A lysine marked the border between a hydrophobic patch and a basic rim on the target, a bacterial DUF2200 family protein. A 94-residue minibinder covered this site mainly with its helices 1 and 4. Nothing was assayed, and all structures and effects on binding were computed predictions.

Target sequence: MDRNGRIYDTAFADVYPLYVAKAERKGHTRAEVDTVITWLTGYDDARLADHLAARTSFRDFFAAAELNPRASLVTGVICGVRIEELDDELMQQIRRLDKLVDEVARGRAMSKVLREG

Starting binder sequence: GLSEEELEKKREELLEEVREILRVVFEDEGISEEFLDKFMDKIENRDFKGMMELAESHPKRPIVMHAVEFLGGDIMKIIFGVELYEKYEAELFQ

The predicted pose of the binder on its target:
Amino acid sequence: MDRNGRIYDTAFADVYPLYVAKAERKGHTRAEVDTVITWLTGYDDARLADHLAARTSFRDFFAAAELNPRASLVTGVICGVRIEELDDELMQQIRRLDKLVDEVARGRAMSKVLREG
Amino acid sequence: GLSEEELEKKREELLEEVREILRVVFEDEGISEEFLDKFMDKIENRDFKGMMELAESHPKRPIVMHAVEFLGGDIMKIIFGVELYEKYEAELFQ
Repeated sequence: MDRNGRIYDTAFADVYPLYVAKAERKGHTRAEVDTVITWLTGYDDARLADHLAARTSFRDFFAAAELNPRASLVTGVICGVRIEELDDELMQQIRRLDKLVDEVARGRAMSKVLREG
Repeated sequence: GLSEEELEKKREELLEEVREILRVVFEDEGISEEFLDKFMDKIENRDFKGMMELAESHPKRPIVMHAVEFLGGDIMKIIFGVELYEKYEAELFQ
């Protein structure tokens, strides 16, 4: 994938509406999107809201995160790349989030999305 | 597969979905409706190169490109064919 879409210094808040819009167009909710974000990052809802309001960059957003121990179970193809083959750790976590939101939008059971099985 | 009529309807549904998701993001970012219209025109006319040129040249390229990547399966179905791309997607994402 070309680096032309590098998102690292972009505010997470600028992309968050994309996630919500995709989920909502498929009949799912902002709350479900927030659930996968907080699951992945270890943030609670208050910390997520603070990052959105502060316009924290993707780089700093994930640098402050305490990734879920099960994050490595989020694998497979998203955005044209295979997550487990990515060398860049930051891009890997971004693609894990992309994958989780995509699974919510596709109607996958939340227990499976959160790798609870 | 799907009949020609069913494939056309699915394509139109994807175009509407992609447009409306992009509108939400672009409006939030102050990306103009004119840009959205030009961008969607490239997708509707199967102009992959033109779409990429518009995305890569925009001052907010990182957001535009991320949206393209995130919606990429739907965009590719529109540009290269719903039936062909669904066979590929089903093989990889089942």

Each variant carried one edit to the binder and was compared with the current lead, initially the starting design.

The E69->D variant lost to the current lead on predicted affinity. Both acids at this helix 4 position lay against target C79 and formed a salt bridge with target R95, so the contacts did not explain the loss.

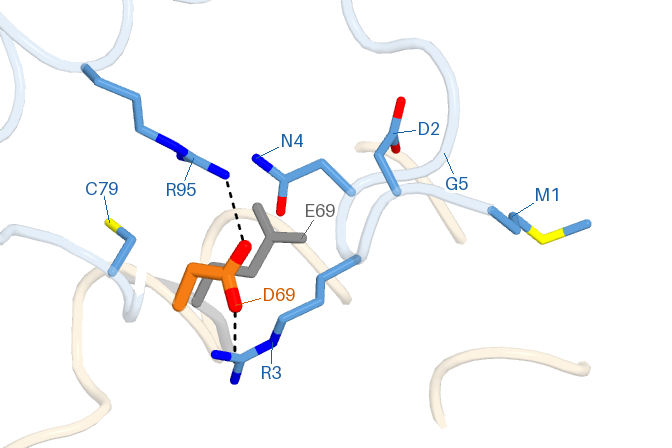
E69->D, with the old side chain in gray, the new one in orange and target residues, including C79 and R95, in blue. The close-ups each come from a single predicted structure, whose polar contacts are dashed; a bond that most other predictions lack is treated as absent in the text.

For the P62->R variant, modelled binding was far weaker than that of the current lead. The proline in helix 4 had rested against target I7. The variant could not be placed reliably, leaving it a conjecture that a long, charged side chain fitted poorly there.

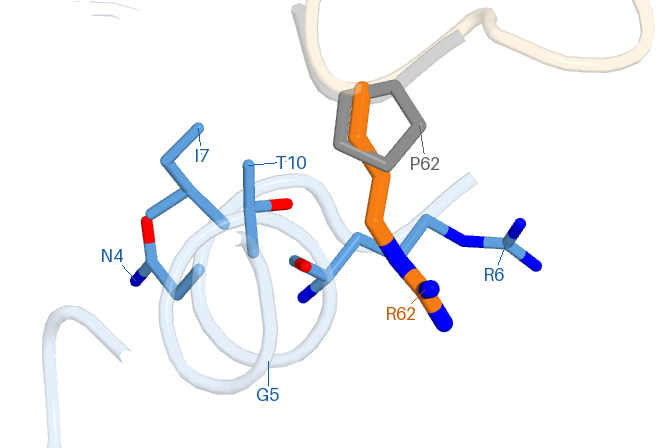
P62->R beside target N4, G5, R6, I7 and T10.

P62->S was expected to weaken binding. Serine gave up the contact with target I7, instead touching target R6 and hydrogen bonding to target T10. The polar bond may have been a poor exchange for nonpolar packing against the isoleucine.

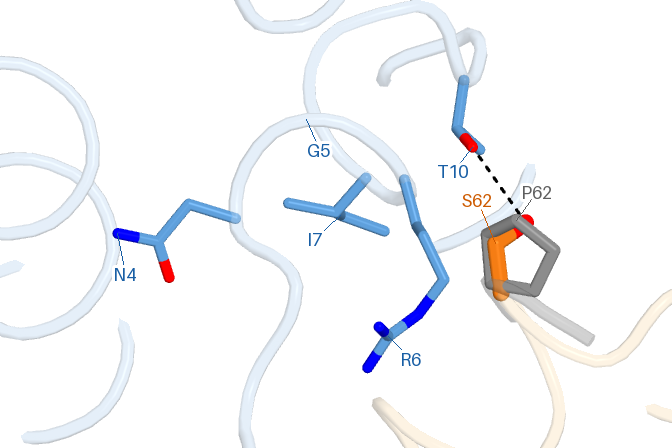
P62->S beside target N4, G5, R6, I7 and T10.

E17->Y likely disfavored complex formation, and by a wide margin. The glutamate in helix 1 had formed salt bridges with target K22 and K26. No trustworthy pose emerged for the variant, but a bulky, neutral ring would be unable to keep that charge pairing.

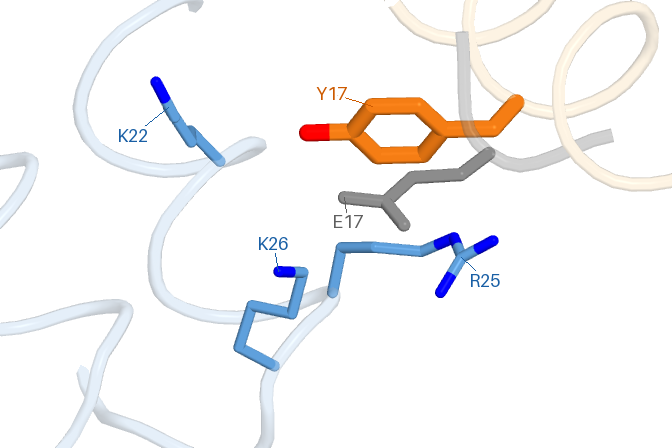
E17->Y with target K22, R25 and K26.

I63->W produced much looser predicted binding than the current lead showed. Isoleucine in helix 4 had fitted against target T10 and D14. The larger indole may have been hard to accommodate, although the modelled complex was too uncertain to show this.

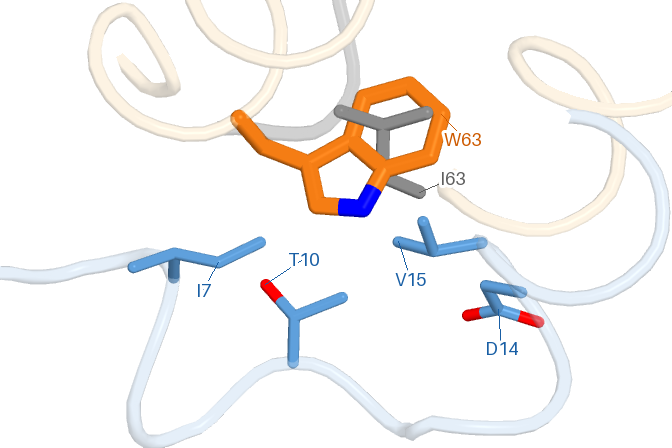
I63->W near target I7, T10, D14 and V15.

The A67->L variant fell far behind the current lead on computed affinity. The alanine methyl on helix 4 had met target L18, and the leucine variant had no dependable placement. The helix possibly approached the target too closely here to admit a larger group, even a hydrophobic one.

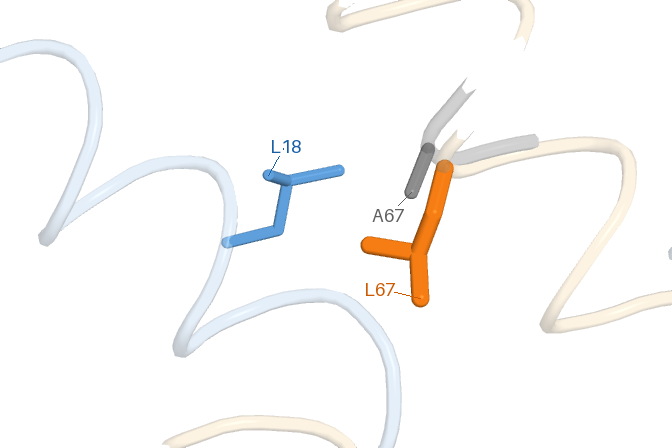
A67->L opposite target L18.

With E17->D, predicted binding was stronger than that of the current lead, and the edit was carried forward. The shorter acid kept the salt bridge to target K26 and traded the one to K22 for target R25, against which it also packed. Elsewhere, target K22 lost its salt bridge to binder D74 and gained contact with binder L71. The benefit may have come from this redistribution, which kept a negative charge on the basic rim while giving the lysine's aliphatic stem another nonpolar neighbor.

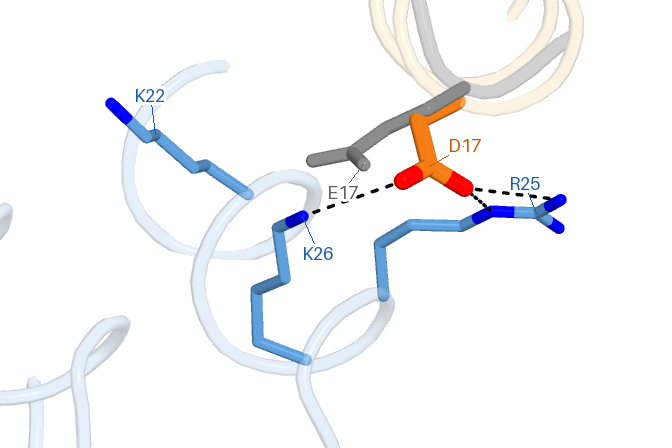
E17->D with target K22, R25 and K26.

There was reason to expect that D28->H strengthened binding, and it joined the current lead. Aspartate at this helix 1 position had only grazed target P17, whereas histidine settled against it. The imidazole presumably offered the proline ring a broader surface than a small carboxylate could.

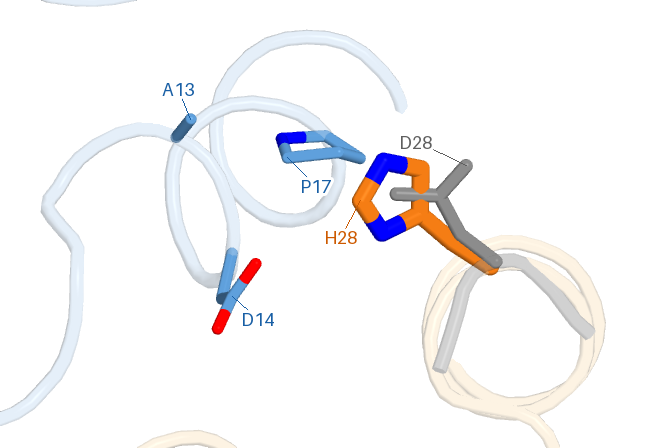
D28->H near target A13, D14 and P17.

F70->Y likely made complex formation far less favorable. Like phenylalanine, the tyrosine on helix 4 sat among target L18, Y19, K22, D98 and V101, and it added a hydrogen bond to the backbone of target D102. However, binder H66 lost its hydrogen bond to target Y19, and binder L71 lost contact with target K22. The new bond apparently did not repay the cost of burying a hydroxyl and disturbing its neighbors.

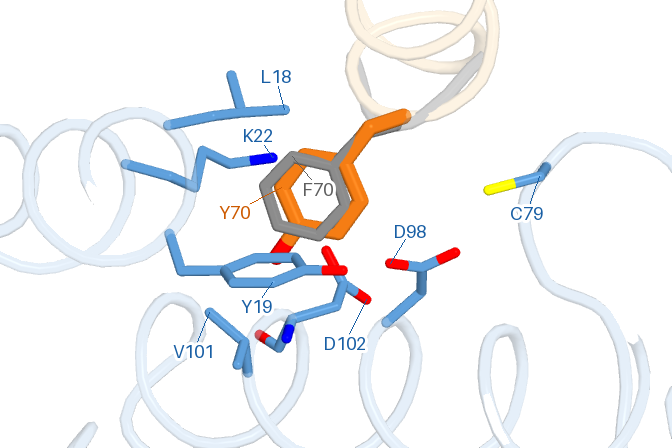
F70->Y among target L18, Y19, K22, D98, V101 and D102.

I21->E gave much looser modelled binding relative to the current lead. Isoleucine in helix 1 had spanned target A21, K22 and R25, and glutamate retained only the basic partners. Binder D17 no longer packed against target R25, nor binder A67 against target L18, and binder H66 exchanged its hydrogen bond to target Y19 for simple contact. Binder V24 and H28 gained target P17 and D14, respectively. Despite the nearby positive charges, the position seemed to need a hydrophobic side chain.

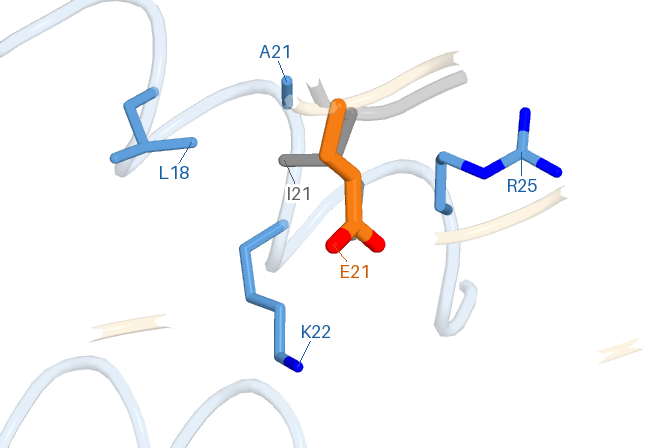
I21->E facing target L18, A21, K22 and R25.

The E29->N variant won on predicted affinity and became the current lead. Glutamate in helix 1 had held a negative charge close to target D14. Asparagine preserved the contact and hydrogen bonded to that residue's backbone. Binder H28 also gained packing and a hydrogen bond with target D14, plus a bond to the backbone of target A13, while binder I63 lost touch with D14. Relief of repulsion and the new polar network plausibly both contributed.

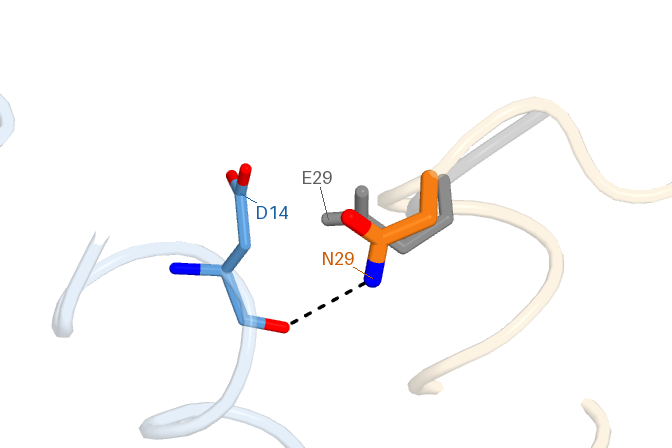
E29->N next to target D14.

For P62->A, computed binding was on par with that of the current lead, which kept its proline. That residue now touched target G5, R6 and I7, and alanine retained R6 and I7. Together with the serine and arginine variants, made in an earlier background, this suggested that a small nonpolar group reaching target I7 was sufficient.

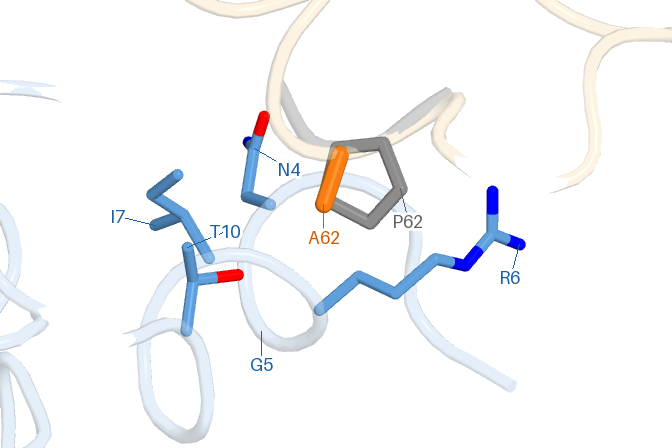
P62->A beside target N4, G5, R6, I7 and T10.

E69->D, made this time in the updated lead, was expected to neither strengthen nor weaken binding, and was not adopted. Either acid again contacted target C79 and paired with target R95. These contacts gave no reason why the earlier penalty had disappeared.

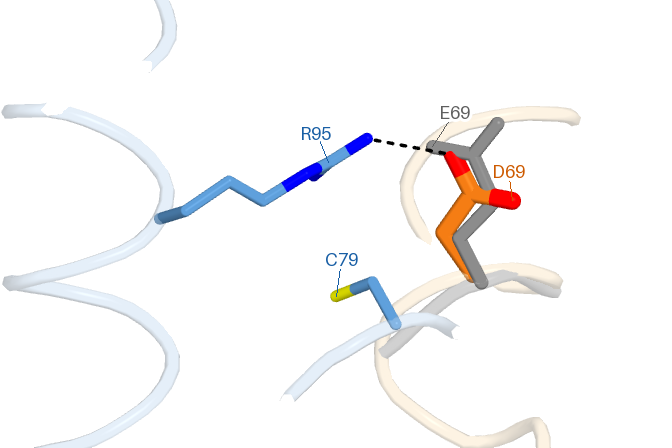
E69->D with target C79 and R95.

E89->K likely left complex formation unaffected, so the current lead stood. The glutamate in helix 5 had scarcely reached target R106, and lysine found no consistent partner. The position was probably too peripheral for a charge reversal to matter.

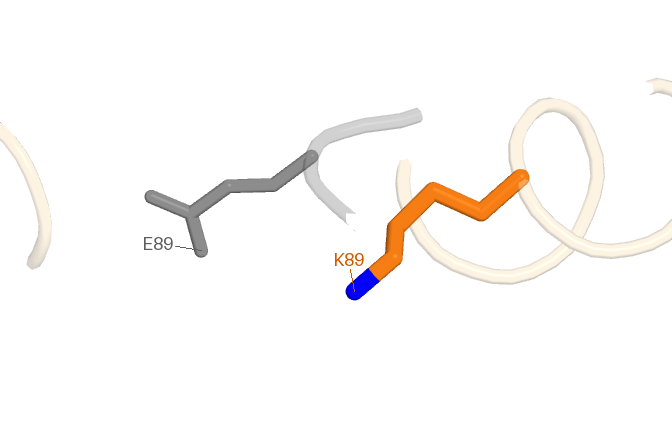
E89->K, with the old binder superposed on the new pose and no target residue near enough to draw.

I63->W, repeated in the current lead, resulted in far looser predicted binding. Isoleucine had contacted target T10, whereas tryptophan lay against target D14 and V15 and hydrogen bonded to the D14 backbone. Binder H28 lost its hydrogen bonds to target A13 and D14, and binder V24 left target A21, although binder V25 picked up target P17. The indole appeared to make its contacts at the expense of helix 1, consistent with limited room in both backgrounds.

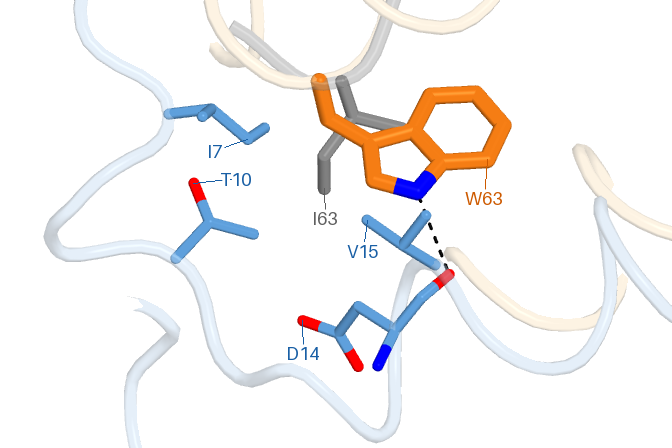
I63->W near target I7, T10, D14 and V15.

The F93->W variant tied with the current lead on modelled affinity and was not retained. Phenylalanine in helix 5 had by then only brushed target V77, while tryptophan leaned on target G80. This contact at the edge of the site seemed to add little.

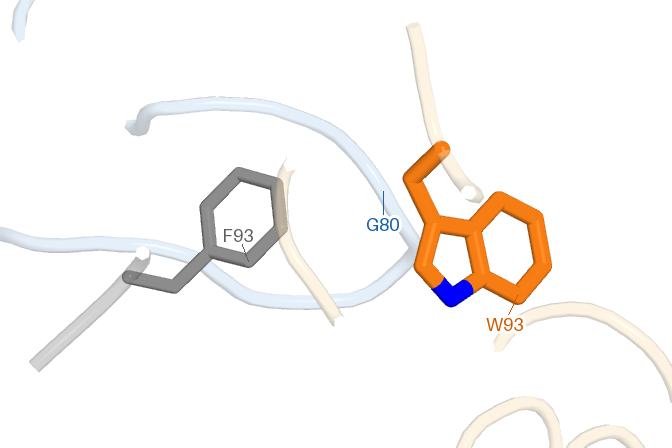
F93->W near target G80, with the old binder superposed on the new pose.

For H66->Y, predicted binding matched that of the current lead, and histidine stayed. Both side chains on helix 4 touched target I7 and hydrogen bonded to target Y19 and D98, but tyrosine also packed against target V15, L18, Y19 and I94. The shared hydrogen bonds may have mattered more than the added surface.

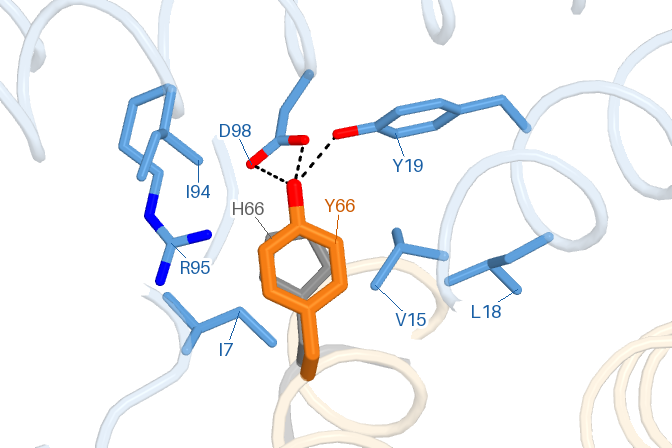
H66->Y among target I7, V15, L18, Y19, I94 and D98.

The best design overall was E17->D/D28->H/E29->N. It was predicted to bind far better than the starting design, and its interface was modelled with confidence.

Final binder sequence: GLSEEELEKKREELLEDVREILRVVFEHNGISEEFLDKFMDKIENRDFKGMMELAESHPKRPIVMHAVEFLGGDIMKIIFGVELYEKYEAELFQ

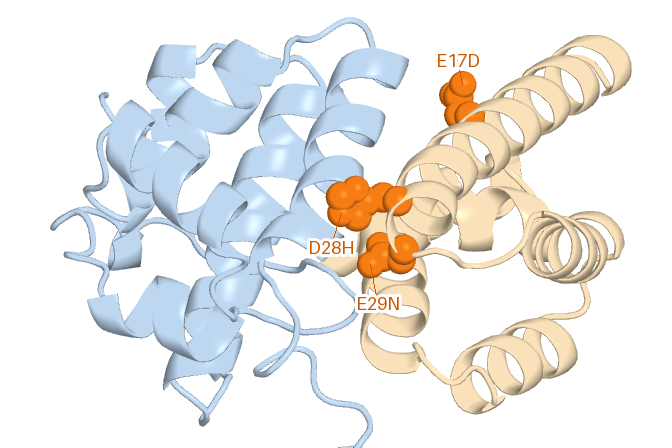
The whole final complex, with the target in pale blue, the binder in pale orange and the side chains of E17->D/D28->H/E29->N as orange spheres.

The predictions favored a closely fitted hydrophobic center, with binder F70 in the pocket around target L18, Y19 and V101, and binder I21 across target A21, K22 and R25. Binder V25, A67 and L71 also lined target L18. Along helix 4, the preferred residues were proline or alanine at 62, isoleucine over tryptophan at 63, and alanine over leucine at 67. Position 66 accepted either histidine or tyrosine as a hydrogen-bonding ring, and glutamate at 69 was the safer partner for target R95.

Around that center, the predictions favored a short acid at binder position 17 facing target R25 and K26, histidine at 28 against target P17, and a neutral amide at 29 beside target D14. The edits tried in helix 5 made no appreciable difference. The features to avoid, according to the models, were bulk at binder positions 17, 62, 63 and 67, serine at 62, a ring hydroxyl at 70, and negative charge at 21 or 29.